Side-chain substitutions in a minibinder for a Lamiales S-protein homolog

The starting design is a 74-residue minibinder of three helices. Its second and third helices rest against loops of the target, an S-protein homolog from Lamiales, or possibly one domain of it. Every structure and binding outcome here comes from prediction, and none has been measured.

Target: MKILFLFFLLIPNHVLSFSYEKKKCRWTEKYEVHVVNSLPQNSAMLRLHCASGNDDLGYHDLSVNQDFQWSFCTRFFGTTLFFCHLWWGSKNKEFEVFNTDWQERCGNDICDWAAKSDGIYFNGEKLYDWQDN

Starting design: NNNGDSPAQQALNEAIKALLLEIMAILKEIAKAKGKDVEGYVDTLMEKIEEAEDSDDVAQLTEHARQLITAVLQ

In silico complex, binder last:
């Protein structure tokens, strides 16, 4: 019993860590975008569709407090651009959720967007009003 | 440690790296002929190709090469 316990303590932690590391963007920057439904309780579902020129992330429905998130490597040459279209009830808005030209506005490589009843927020600041229809 | 590639995949990675280097050398001459100021990007990418260690690296660099090729040939 005691000898087996000592053997267990000798297993290097870094060997276990290898099994769980994900690949990262080696020569460009990795960013994450989060779009969270921050609507009041009992609100209609928030539907979103996000895409870039190369990637269509599909349509998703979010309940209040759910989020949709993804990560990507920025382009080596040219601008990385993602946009989302959001719908809830009779309201919608389409906007850029990431652009290399303003990537420094995303704190610690994470761009946080929230849909609230009075508009669309980026890192706690309201940037957009909803459009009707 | 981050290299989960089989020996066959490792050999394929090296073949792709060699091909990308040849393509980048040709692209550099095309860029000069077209007056495109991207030679620094091509040189940088050729250095990165030499650094590539695994299939994930090679996939990323193949995409970077595609971006430069598109910019030069447009």

Binder Lys48, Leu61 and His64 gather around target Trp27, while binder Tyr41, Leu45, Leu68 and Ala71 help cover target Phe76 and Phe77. The binder's Glu53 and Asp57 form salt bridges with target Arg26, and binder Gln60 hydrogen-bonds to the nearby target backbone. All substitutions are in the binder, and each variant is compared with its parent, the best design so far.

Leucine 68 to tyrosine is predicted to destabilize the complex severely. Leu68, in the third helix, lies against target Phe77, whereas the variant has no reliable placement. The longer, hydroxyl-tipped ring may not fit there.

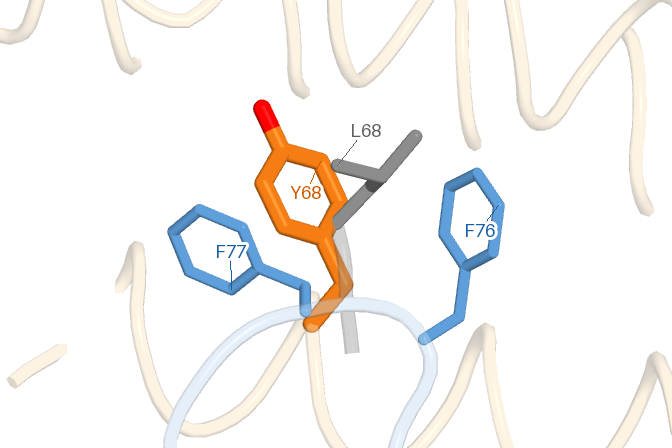
Leucine 68 to tyrosine near target Phe76 and Phe77, with the old side chain gray, the new one orange and target residues blue. Each close-up shows one of several predicted models, with close polar atoms joined by dashes; a bond that most other predictions lack is treated as absent in the text.

Lysine 48 to alanine with histidine 64 to leucine is expected to hurt badly. Both original residues touch target Trp27, and His64 also meets target Phe76. The model cannot settle on a pose, perhaps because the replacements cover those rings poorly.

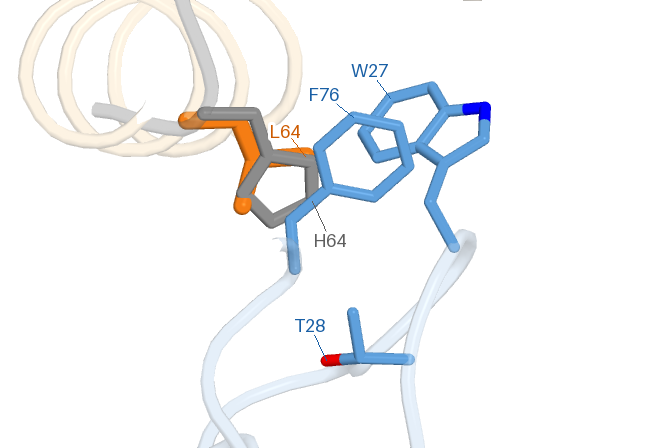
Histidine 64 to leucine, with target Trp27, Thr28 and Phe76.

Glutamate 53 to tryptophan with alanine 71 to isoleucine is far less likely to bind, by the model, and its pose is uncertain. Tryptophan cannot keep Glu53's salt bridge to target Arg26, and isoleucine adds bulk beside target Phe77. Either could be responsible.

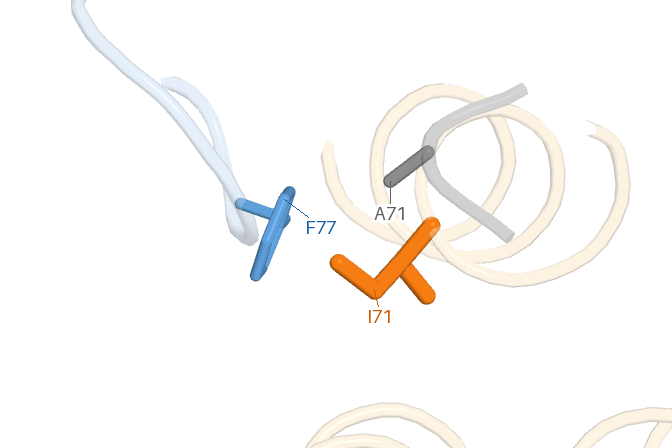
Alanine 71 to isoleucine, overlaid on the parent's pose beside target Phe77.

Aspartate 57 to glutamate is predicted to be strongly destabilizing. Asp57 pairs with target Arg26 and nestles against target Trp27. Glutamate keeps the charge and adds just one methylene, yet no dependable pose emerges, suggesting that reach matters here.

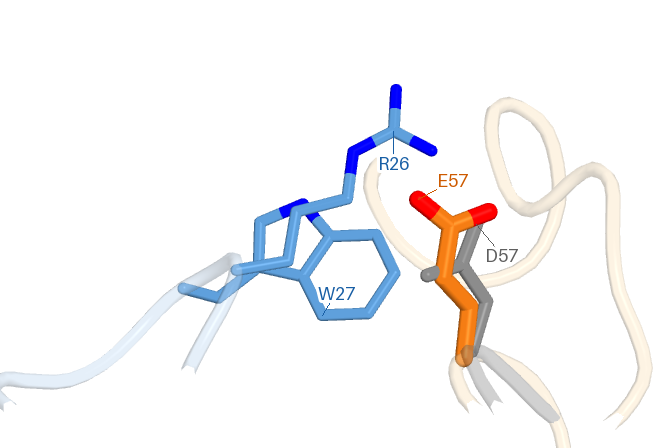
Aspartate 57 to glutamate, overlaid on the parent's pose with target Arg26 and Trp27.

Aspartate 56 to alanine is expected to hurt, and leaves the binder's placement in doubt. Asp56 has no consistent target partner, so the contacts do not explain this. The starting design remains the parent.

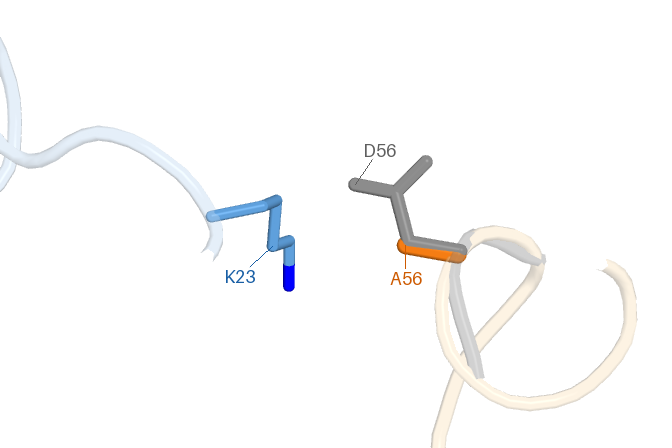
Aspartate 56 to alanine, overlaid on the parent's pose near target Lys23.

Lysine 48 to tryptophan with glutamate 53 to aspartate is predicted to stabilize the complex. Where Lys48 touches only target Trp27, Trp48 reaches from the second helix to target Phe76 as well. Asp53, in a binder loop, keeps the salt bridge to target Arg26. Binder Arg66 gains a hydrogen bond to target Asn54, while binder Gln67 loses its bonds to the target backbone. A broad indole spanning two aromatic rings is a plausible benefit, though neither substitution is tested alone. This variant becomes the parent.

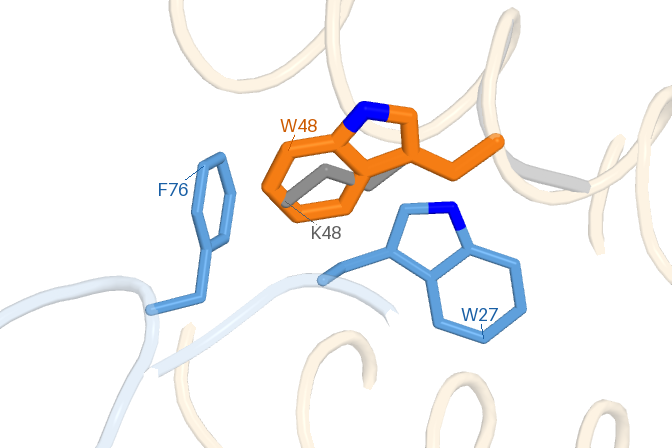
Lysine 48 to tryptophan beside target Trp27 and Phe76, with the old binder overlaid on the new pose.

Glutamine 60 to phenylalanine with glutamate 63 to histidine is expected to hurt greatly. Gln60 hydrogen-bonds to the backbone of target Lys24 and Arg26, while Glu63 only grazes target Asn54. A phenyl ring cannot make those bonds, which may be why no clear pose appears.

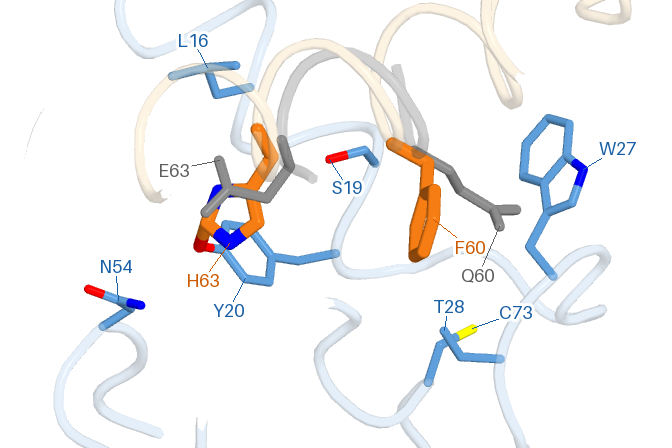
Glutamine 60 to phenylalanine and glutamate 63 to histidine, with target residues including Trp27, Asn54 and Cys73.

Isoleucine 26 to lysine with methionine 46 to lysine leaves predicted binding about the same. In the first helix, position 26 trades target Phe5 for target Met1, and position 46 has no lasting contact either way. Hydrogen bonds rearrange elsewhere without evident benefit, and the parent stays.

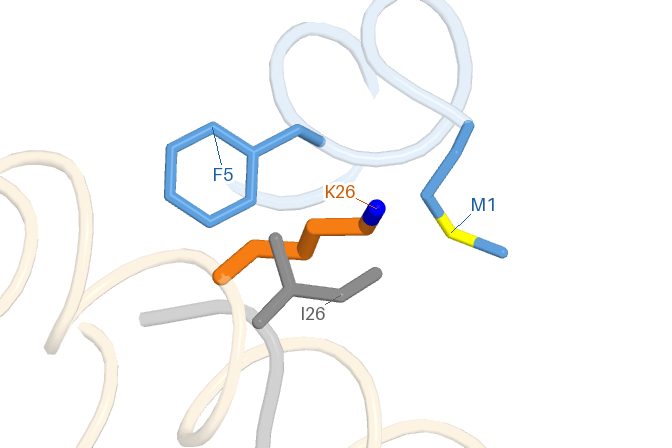
Isoleucine 26 to lysine, with target Met1 and Phe5.

Leucine 61 to proline with glutamate 63 to aspartate is much less likely to bind, by the model, which cannot place it reliably. Leu61 presses on target Trp27, whereas Glu63 is peripheral. Proline lacks a backbone amide hydrogen and may distort the third helix, although the aspartate could contribute.

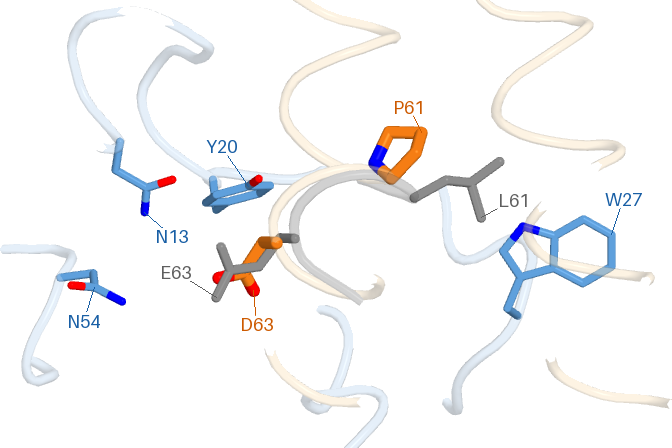
Leucine 61 to proline and glutamate 63 to aspartate, with target Asn13, Tyr20, Trp27 and Asn54.

Alanine 71 to tyrosine is expected neither to help nor to hurt, and is not kept. Both side chains contact target Phe77, so there appears to be room for a ring but little reward for it.

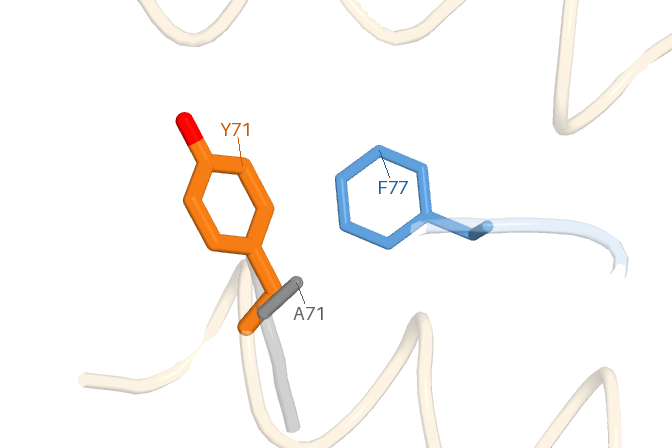
Alanine 71 to tyrosine, beside target Phe77.

Leucine 27 to phenylalanine is expected to help, and is carried forward. Leu27, in the first helix, touches target Phe5, yet Phe27 has no regular target partner. Binder His64 gains a hydrogen bond to the backbone of target Phe76, and binder Glu51 loses one to target Arg26. The contacts give no clear explanation, and the effect may be indirect, through packing within the binder.

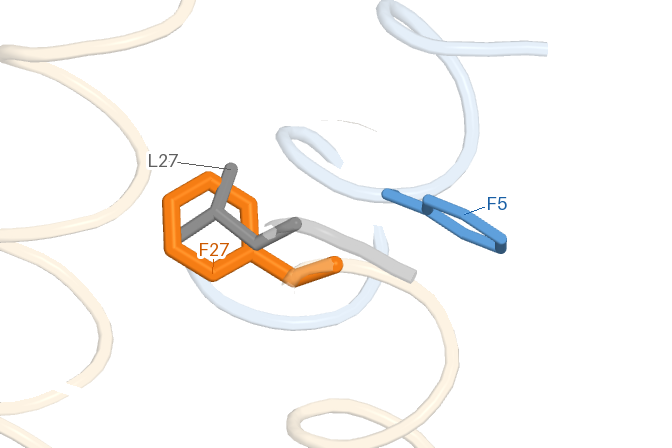
Leucine 27 to phenylalanine, with target Phe5.

Isoleucine 30 to glutamate with leucine 45 to isoleucine makes little difference to predicted stability. Position 30 gives up its contact with target Phe5, which seems dispensable, while Ile45 meets target Phe76 as leucine does. Neither substitution is retained.

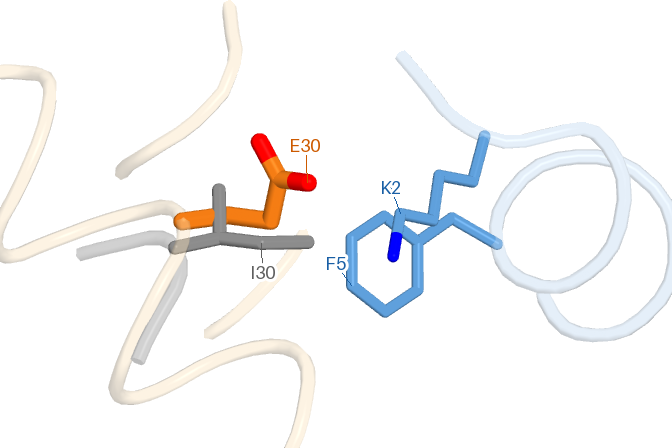
Isoleucine 30 to glutamate, with target Lys2 and Phe5.

Glutamine 60 to glutamate with leucine 61 to valine is predicted to stabilize the complex, giving a new parent. The pose shifts. Gln60 bonds to the backbone of target Lys24 and Arg26, whereas Glu60 bonds to that of target Arg26, Trp27 and Thr28 and lies against target Cys25 and Cys73. Val61 still touches target Trp27, and binder Asp54 gains a salt bridge to target Lys24. A carboxylate can accept hydrogen bonds from successive backbone amides, and the smaller valine may let it settle in, but their contributions cannot be separated.

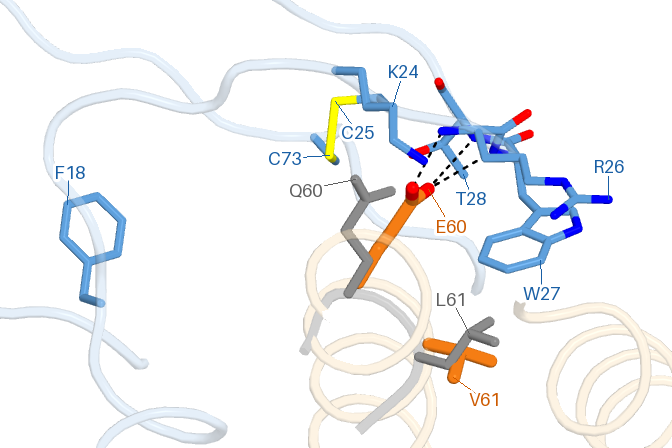
Glutamine 60 to glutamate and leucine 61 to valine, with target Phe18, Lys24 through Thr28, and Cys73.

Arginine 66 to phenylalanine with alanine 71 to isoleucine is less likely to bind, by the model. Phe66 keeps arginine's contact with target Phe8 and adds target Ile11 and Leu16, while Ile71 stays on target Phe77. However, binder Thr44 loses target Phe76 and binder His64 loses target Arg75. The added hydrophobic contact may come at the expense of the central fit.

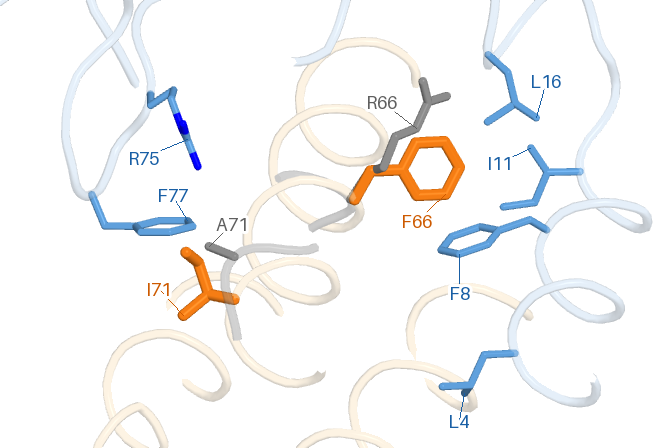
Arginine 66 to phenylalanine and alanine 71 to isoleucine, with target residues including Phe8, Ile11, Leu16 and Phe77.

Tyrosine 41 to histidine with arginine 66 to histidine is predicted to be roughly neutral, so the parent stands. His41 preserves tyrosine's contacts with target Phe76 and Phe77, suggesting that another flat ring can serve. His66 keeps target Phe8 and adds target Leu9.

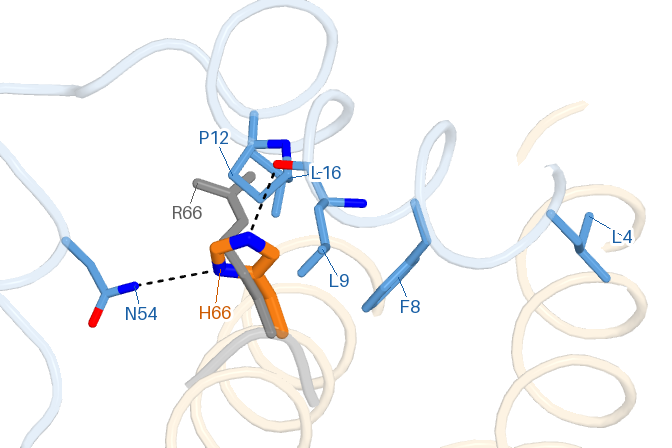
Arginine 66 to histidine, with target residues including Phe8 and Leu9.

Leucine 45 to alanine with glutamate 60 to phenylalanine is predicted to destabilize the complex sharply. The binder shifts, and its positions 41, 44 and 45 all lose target Phe76. Phe60 still touches target Trp27 and Cys73 but forfeits glutamate's hydrogen bonds to the target backbone. Both losses probably matter.

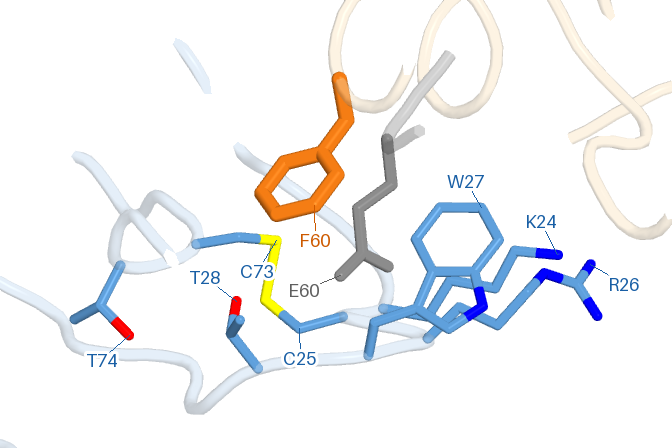
Glutamate 60 to phenylalanine, with target Lys24 through Thr28, Cys73 and Thr74.

Histidine 64 to leucine, on its own, is expected to hurt severely. His64 fits against target Thr28, Arg75 and Phe76, while leucine merely brushes target Thr28 and Phe76. Binder Glu60 also loses its bond to target Thr28, so the flat, polar imidazole seems to support neighboring contacts too.

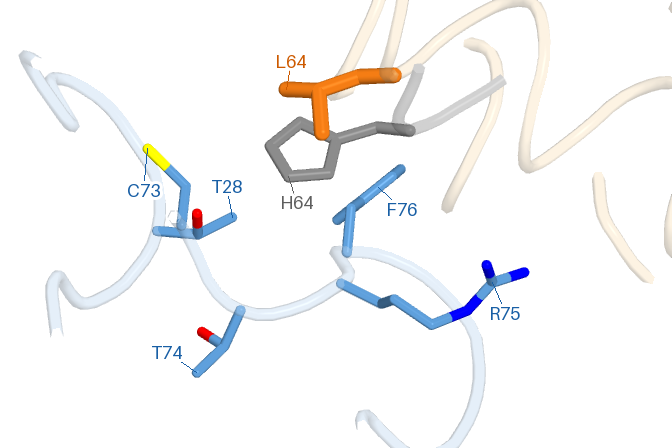
Histidine 64 to leucine, with target Thr28 and Cys73 through Phe76.

The best design overall combines leucine 27 to phenylalanine, lysine 48 to tryptophan, glutamate 53 to aspartate, glutamine 60 to glutamate and leucine 61 to valine. By the model, it is far more likely to bind than the start, and its interface is predicted with confidence.

Final design: NNNGDSPAQQALNEAIKALLLEIMAIFKEIAKAKGKDVEGYVDTLMEWIEEADDSDDVAEVTEHARQLITAVLQ

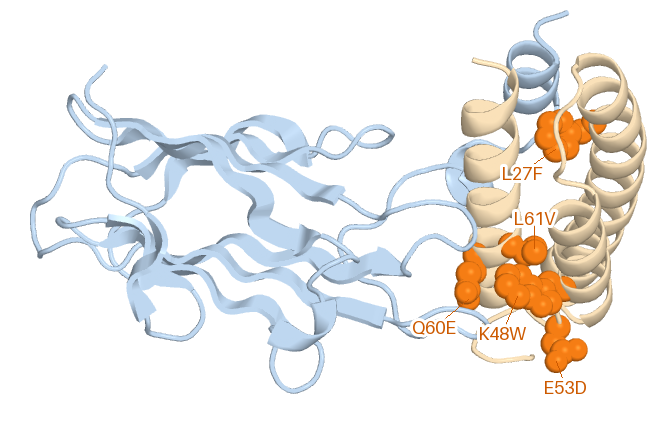
The final complex, with the target pale blue, the binder pale orange and side chains that differ from the start as orange spheres.

The predictions favor a binder that covers target Trp27, Phe76 and Phe77 with well-fitted side chains: tryptophan at 48, histidine at 64, a ring at 41 and aliphatic residues at 45, 61 and 68. Facing the target loop from Lys24 to Thr28, they favor acids, with aspartates at binder positions 53, 54 and 57 for salt bridges and glutamate at 60 for the backbone. Phenylalanine is preferred at binder position 27, apparently for indirect reasons.

The clearest things to avoid in the binder, each predicted to hurt alone, are glutamate at 57, leucine at 64, tyrosine at 68 and, less severely, alanine at 56. Paired substitutions also argue against phenylalanine at 60 and proline at 61. For this target, the model appears to value shape and well-placed polar groups above added hydrophobic bulk.